Interviewer: A tryptophan stands out on a hydrophobic helix of our target, a hydrolase. The target sequence is: MIIAVDFDGTIVEHRYPSIGKEKFFAFETLRALQKDGHQLVLWTYRDGHLLEEAVEYCRSKGVEFYAVNSSYPNEELEPGQSRKIHADLFIDDRIVFGFPGWGEIYQSINPDASSHGAMDYQKQYERAQSKSLNGLWSRFLIWTGLKEK

The starting minibinder, 69 residues long, is: SYKKELKEAEKLFQKFREKKLKGEMKDVFDKRIEEFKEFVEEKAKNNRKVFKKLLKDFPYSLPILLKLQ

Predicted structure:
């Protein structure tokens, strides 16, 4: 898939124009998605030197984007062209239900993340929101192979 | 309350670390677990919903470390 990813508030805490603290597992997740064959596009409000700084920061963390603020490398916007980039999925902190966290995002995207599929893990997560924490951990341990069924 | 839940969750996370993680991924885990605990003390100790969400999301991230190692 082509996955568009925001920077401030998504990869790092929002401290624009400064670079905020890296969010839990942001870069590990991005690297894992690239290892799975996904293409990452950086789609950010940042411009000019601030954008260059963000791109270099991500590079220092092992993440190089397929394209930056464009649908493909070296794209130039033409008059009348849509300003929304073409991507299969968008990861942004400003979504209606709130940012779910990088762990949940990875599980949703990568069906190989569990022997039972990411959808089964998400169903267990949703049930656990209304159940005891012990039930969630038992399912997690079985799923990861730390405990037998 | 939240301290007991966090302590029990960390025991499970440490078991995952010892059984499944190798080399540098143990160091990554150690950094992330300390940052997570600090965040819980800062932001989540007085918000039960936020605490529960964070505590469920952290284990979803652990298989990512297996993918990278």
């Amino acid at each position: 898939m082509i996955i568009a990813v925001d920077f401030d508030g998504t990869i790092v805490e929002h401290r624009y124009p400064s670079i905020g603290k890296e969010k839990f597992f942001a870069f590990e997740t991005l690297r894992a998605l690239q290892k799975d064959g996904h293409q990452l596009v950086l789609w950010t409000y940042r411009d000019g030197h601030l954008l260059e700084e963000a791109v270099e920061y991500c590079r220092s963390k092992g993440v190089e984007f397929y394209a930056v603020n464009s649908s493909y490398p070296n794209e130039e916007l033409e008059p009348g062209q849509s300003r929304k980039i073409h991507a299969d999925l968008f990861i942004d902190d400003r979504i209606v239900f709130g940012f779910p966290g990088w762990g949940e995002i990875y599980q949703s995207i990568n069906p190989d993340a569990s022997s039972h599929g990411a959808m089964d893990y998400q169903k267990q997560y949703e049930r656990a929101q209304s159940k005891s924490l012990n039930g969630l951990w038992s399912r997690f341990l079985i799923w990861t192979g730390l405990k037998e069924k | 309350s939240y301290k007991k839940e966090l302590k029990e969750a960390e025991k499970l996370f440490q078991k995952f670390r010892e059984k499944k993680l190798k080399g540098e991924m143990k160091d990554v885990f150690d950094k992330r677990i300390e940052e997570f605990k600090e965040f819980v003390e800062e932001k989540a100790k007085n918000n039960r919903k936020v605490f529960k969400k964070l505590l469920k999301d952290f284990p979803y991230s652990l298989p990512i470390l297996l993918k990278l190692q």

How do they meet?

Designer: All structures and outcomes here are inferred by computation, not measured. That tryptophan is the target's W137, which lies with L133, F140 and W143 against the binder's first and third helices. The binder's second helix covers target F24, and its third also runs past target F25 to D36. Each candidate is made from the best design so far, the parent sequence.

Interviewer: What's the predicted outcome of the binder substitutions E35->F/K56->L?

Designer: A reduction in binding. In the parent sequence, E35 rests on target F24, and K56 lies along target Y125, A128 and L136. Both become hydrophobic, but the candidate has no reliable placement, so neither substitution can be singled out.

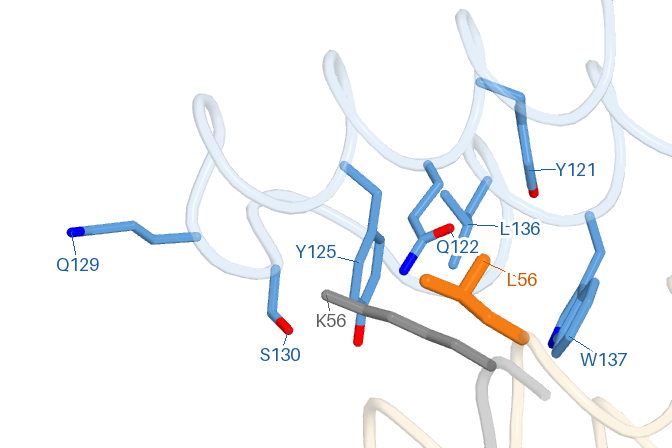
Binder K56->L is shown near target Y125 and L136, with the old side chain gray, the new one orange and target residues blue. Here and below, any dashes link polar atoms that lie close in one sampled model; the discussion ignores those that don't recur across predictions.

Interviewer: Does L12->Y/E35->R bring stronger predicted binding than the parent sequence?

Designer: No, modelled binding weakens. Binder L12 originally nestles against target W137 and L141, where a bulkier, more polar tyrosine may fit poorly. However, the new contacts are uncertain, and arginine near target F24 could also be responsible.

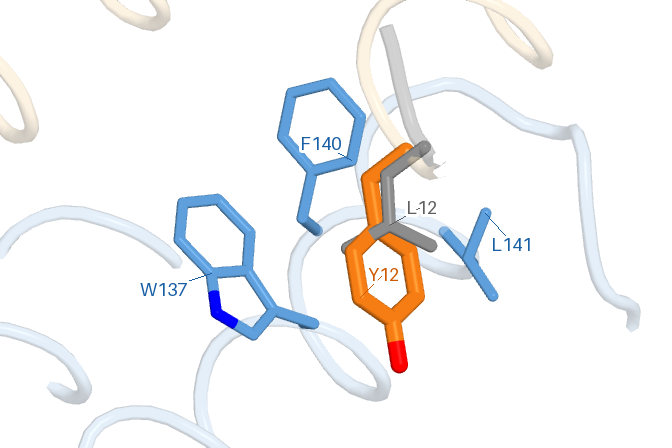
Binder L12->Y is shown with target W137, F140 and L141.

Interviewer: Would K15->R/D57->E be a step backward?

Designer: No, the prediction is more like standing still. Binder position 15 loses only a glancing touch on target L146. The longer acid at 57 hydrogen-bonds to the target backbone at W102 and G103 instead of E104, while staying near E104's like charge. A few contacts fade elsewhere, and neither substitution is kept.

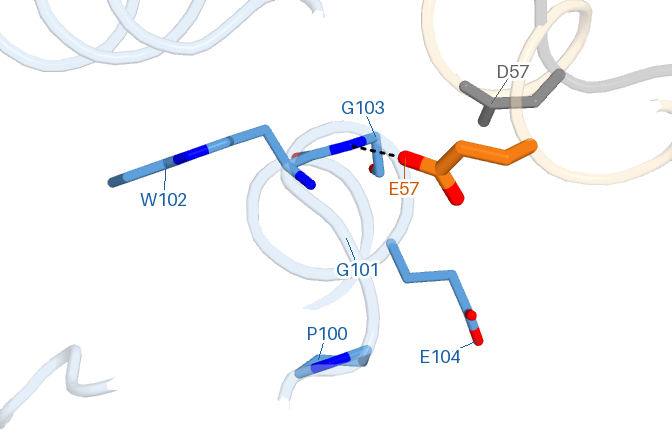
Binder D57->E is shown beside target G101, W102, G103 and E104.

Interviewer: Is F16->Y/L68->F expected to keep, gain or lose binding?

Designer: Likely to lose a great deal. In the parent sequence, F16 meets target T144 and L146, while L68 sits against target E28, R31 and A32. An added hydroxyl or a larger side chain might be hard to accommodate, but no dependable arrangement emerges to confirm that.

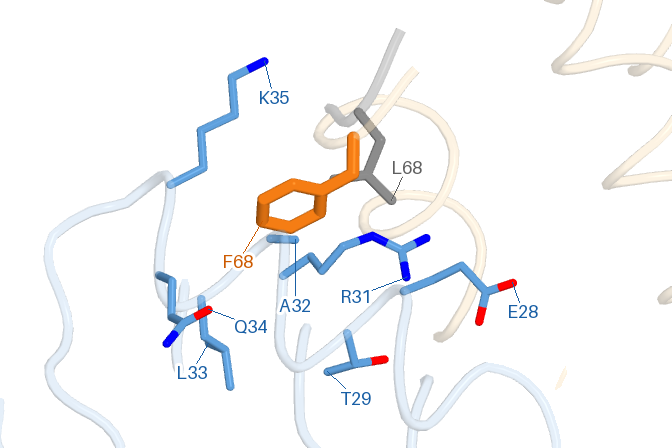
Binder L68->F, overlaid on the parent sequence's pose, is shown with target E28, R31 and A32.

Interviewer: Can E35->A/L55->M out-bind the parent sequence in the predictions?

Designer: No, it is predicted to tie. Binder A35 still touches target F24, suggesting that this contact needs no charge. Binder M55 keeps target L133 but lets go of W137. The parent sequence stays.

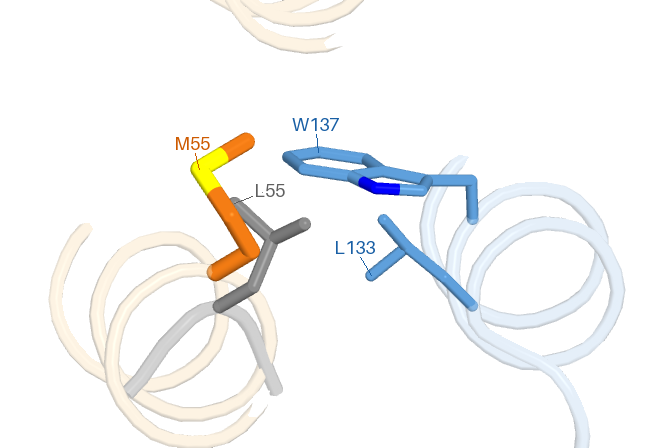
Binder L55->M is shown with target L133 and W137.

Interviewer: What's the computed outcome of L62->M/K67->E?

Designer: A large reduction in binding. Binder L62 originally leans on target F140, and binder K67 forms a salt bridge with target D36. Reversing that charge plausibly turns attraction into repulsion, though the candidate cannot be placed with confidence and the methionine may contribute.

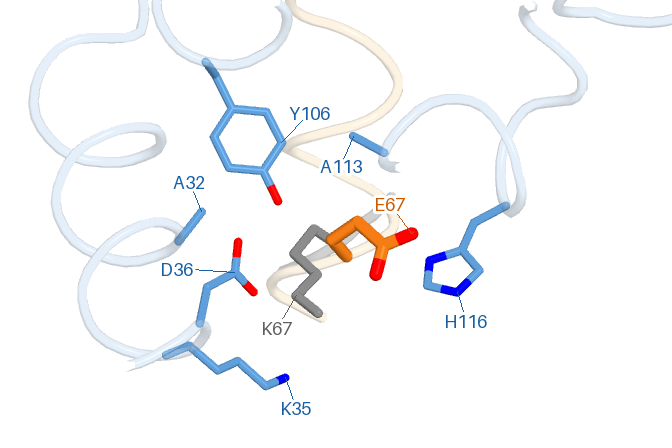
Binder K67->E is shown near target A32, K35 and D36.

Interviewer: Does L55->P/Y60->M strengthen predicted binding?

Designer: No, it is expected to weaken sharply. In the parent sequence, L55 covers target L133 and W137, and Y60 lies across target G103, E104 and Q107. Proline lacks a backbone amide hydrogen and may disturb the third helix at 55, while methionine removes a broad ring. Both explanations are tentative, since the candidate's position is unresolved.

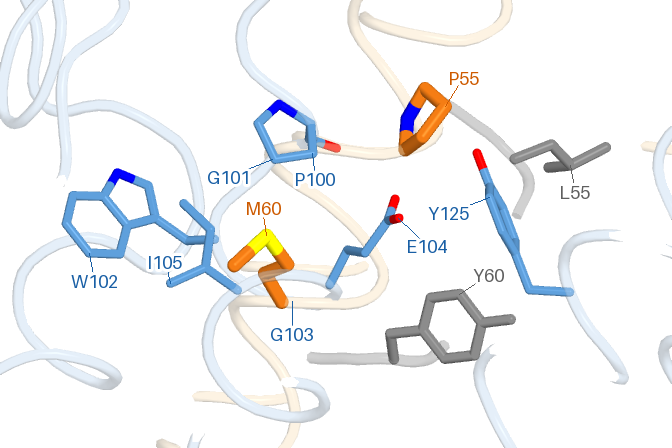
Binder L55->P/Y60->M, overlaid on the parent sequence's pose, is shown with target G103, E104 and Y125.

Interviewer: Would E5->Q/Y60->F set the binder back?

Designer: No, predicted binding holds level. Binder Q5 still touches target L133. Binder F60 retains its packing and backbone hydrogen bond with target Q107 but sheds the tyrosine's other contacts, so the hydroxyl seems dispensable. Neither substitution is carried forward.

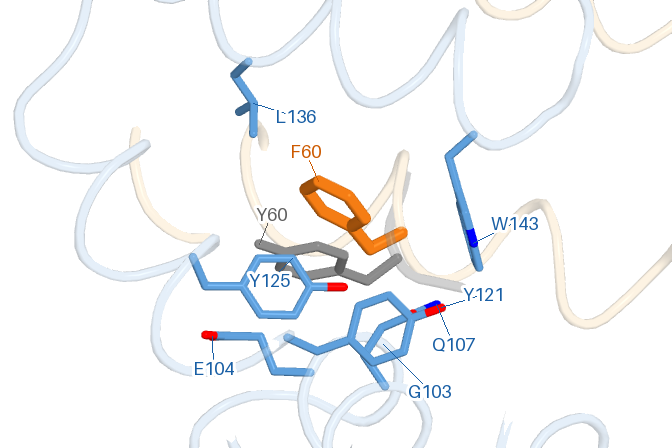
Binder Y60->F is shown with target E104, Q107, Y121 and Y125.

Interviewer: Should we expect K52->E/P59->L to keep, gain or lose binding?

Designer: Likely to gain a great deal, and this becomes the parent sequence. Binder E52 reaches target L133, whereas lysine had no lasting contact. Binder L59 rests on target F140, where proline touched both W137 and F140. Binder K20, R32 and F51 also gain contacts. Replacing proline may let the third helix settle better against this hydrophobic surface, but the credit belongs to the pair.

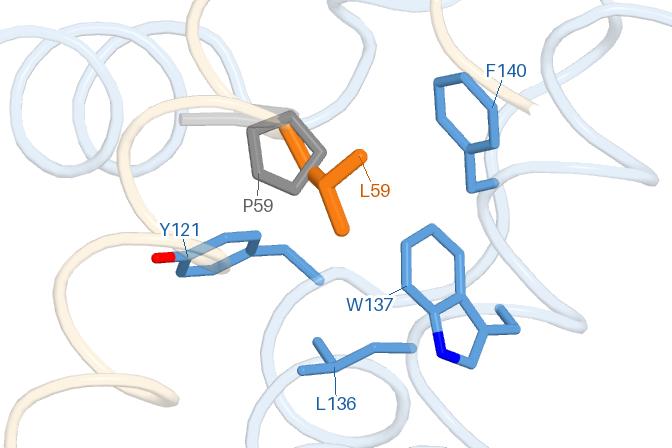
Binder P59->L is shown with target L136, W137 and F140.

Interviewer: Can K20->Q/R32->V out-bind this parent sequence, as modelled?

Designer: No, it is predicted to fall far short. Binder Q20 preserves the contacts with target T144. Binder V32 still touches target F24 and F25 but cannot form arginine's salt bridge to E28, and binder E35 and F39 slip off F24. That suggests a loosened second helix.

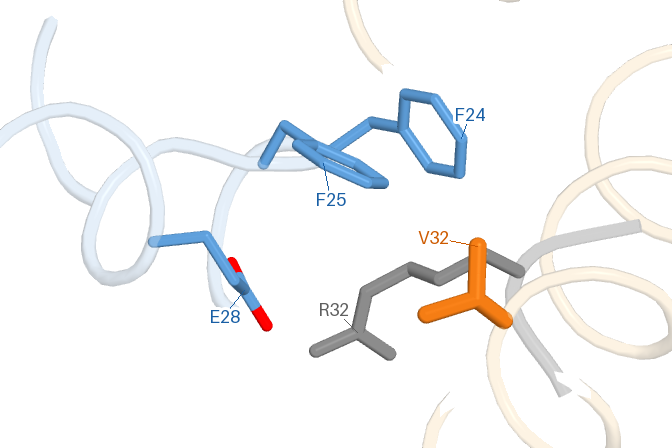
Binder R32->V is shown with target F24, F25 and E28.

Interviewer: What's the predicted result of F36->I/P63->V?

Designer: A large drop in binding. Binder I36 meets target F24 more fully than phenylalanine did, yet binder R32 and F58 lose that ring. Binder V63 keeps target W143 but gives up A113. Both replacements branch close to the backbone, which might disturb the surrounding packing.

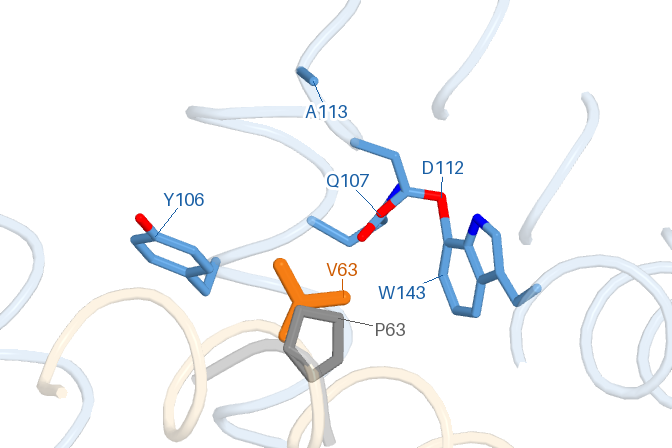
Binder P63->V is shown with target A113 and W143.

Interviewer: Does S61->A/L62->Q bring stronger computed binding?

Designer: No, predicted binding weakens greatly. Binder A61 stays on target F25, but position 62 leaves target F140 for Y121. The binder shifts, with A9 and L12 losing target W137. A polar amide probably suits the F140 surface less well than leucine does.

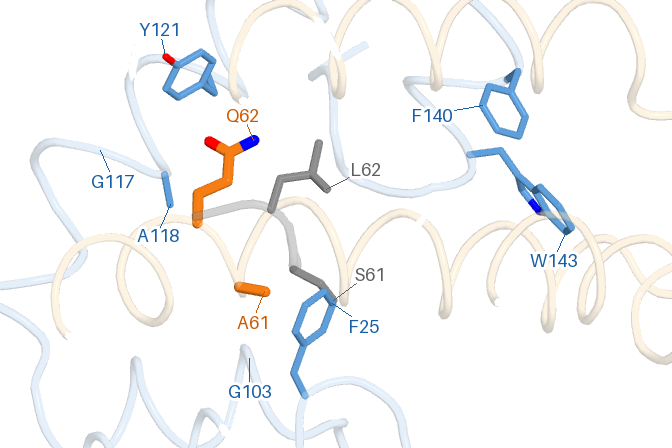
Binder S61->A/L62->Q is shown with target F25, Y121 and F140.

Interviewer: Would L12->P/L55->F be a step backward?

Designer: No, a predicted step forward, and it becomes the parent sequence. Binder P12 keeps target W137 and L141 and adds L146, while F55 presents a ring to leucine's former partners, target L133 and W137. Nearby, binder F13 gains target F140, and binder K20 trades target T144 for W143. Proline often strains a helix, but its compact ring and the broader phenylalanine may together fit better around W137.

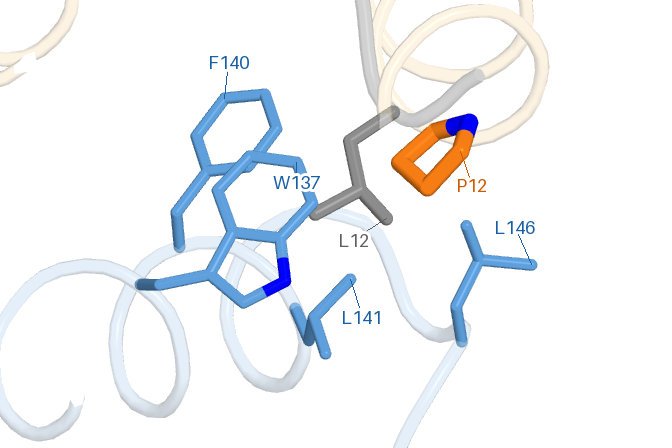
Binder L12->P is shown with target W137, L141 and L146.

Interviewer: Is K20->S/L66->S expected to keep, gain or lose binding?

Designer: Likely to lose heavily. Binder K20 and L66 both lie against target W143. Serine only grazes it from 20 and makes no lasting contact from 66, so covering this tryptophan appears to take longer side chains.

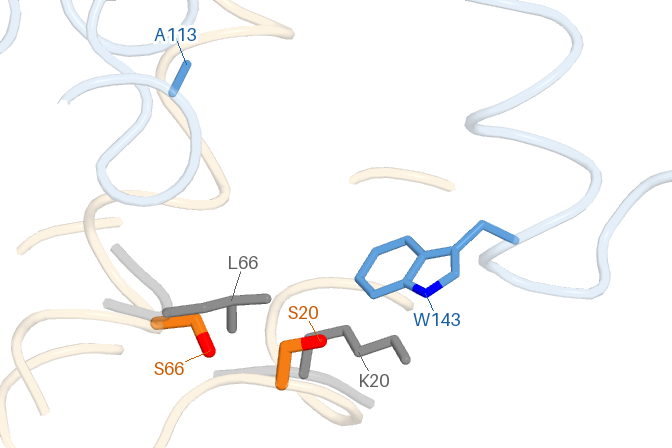
Binder K20->S/L66->S is shown with target A113 and W143.

Interviewer: Can F36->Q/L59->F beat the parent sequence?

Designer: No, its predicted binding falls far short. Binder position 36 still meets target F24, and 59 still meets target L136, W137 and F140, so the local contacts don't explain it. The whole binder moves, however, and its A9, P12 and F13 lose contacts, perhaps because of the extra bulk at 59.

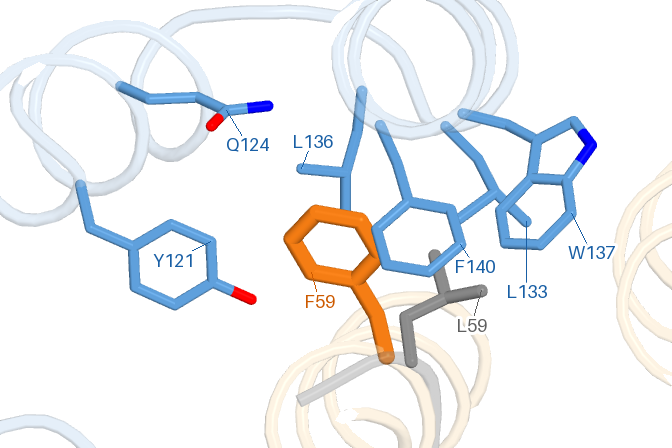
Binder L59->F is shown with target L136, W137 and F140.

Interviewer: What's the modelled outcome of F55->L/P63->F?

Designer: A reduction in binding. Back as leucine, binder position 55 holds target L133 but loses W137. Binder F63 keeps target W143 and adds L136, while binder Y60 loses its backbone hydrogen bond to target Q107. Either thinner packing at 55 or crowding at 63 could account for it.

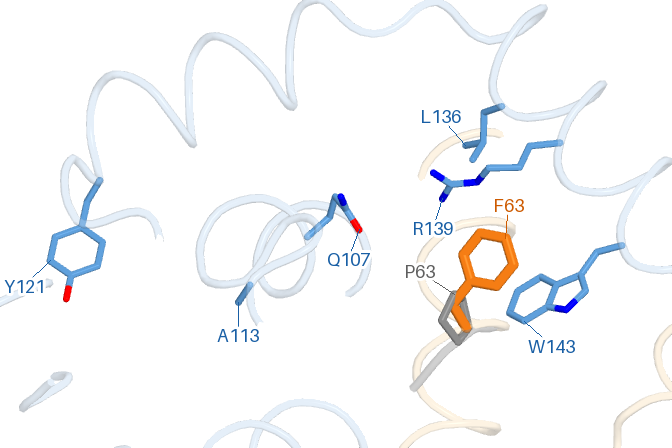
Binder P63->F is shown with target Q107, L136 and W143.

Interviewer: Does F39->Y/S61->Y give stronger predicted binding?

Designer: No, it is expected to weaken. Binder Y39 remains on target F24, and Y61 keeps target F25 while adding a hydrogen bond to E28. Yet binder R32 and F58 lose target F24, and binder L65 loses F25. The added bulk may push these neighbours away.

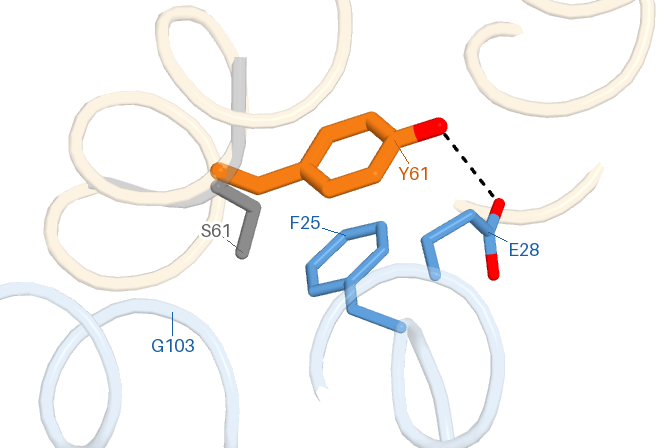
Binder S61->Y is shown with target F25 and E28.

Interviewer: Which design comes out best overall?

Designer: The one carrying L12->P/K52->E/L55->F/P59->L. It has a confidently modelled interface and is predicted to bind far better than the start. Its sequence is: SYKKELKEAEKPFQKFREKKLKGEMKDVFDKRIEEFKEFVEEKAKNNRKVFEKLFKDFLYSLPILLKLQ

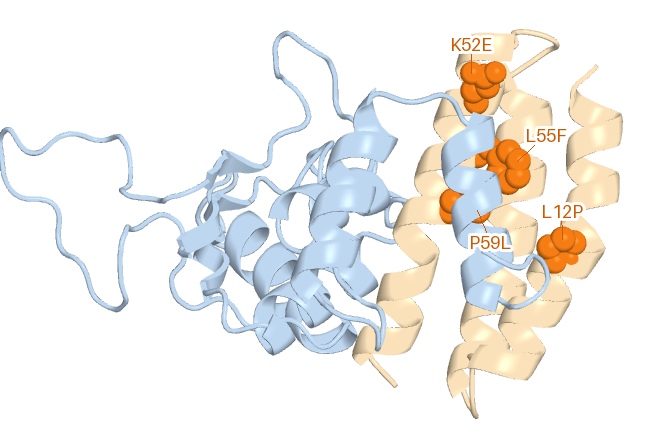
The final complex is shown with the target pale blue, the binder pale orange and the side chains that differ from the start as orange spheres.

Interviewer: What does this target want from a binder?

Designer: The predictions favor close hydrophobic packing around target L133, W137 and F140, supplied by binder P12, F13, F16, F55, L59 and L62, with E52 beside L133. They also favor covering target W143 with the carbon-rich side chains of binder K20, P63 and L66. At target F24 and F25, the favored arrangement has aromatic binder residues at 36, 39 and 58, with a small serine at 61. Positive charges at binder 32 and 67 pair with target E22, E28 and D36.

Because the substitutions come in pairs, advice on any single position is an inference. Still, the predictions argue against removing those positive charges, making binder 62 or 66 polar, putting proline at 55, or fitting large rings at 12, 59, 61, 63 or 68. They favor side chains that preserve their neighbours' packing, since a new local contact can come with losses elsewhere.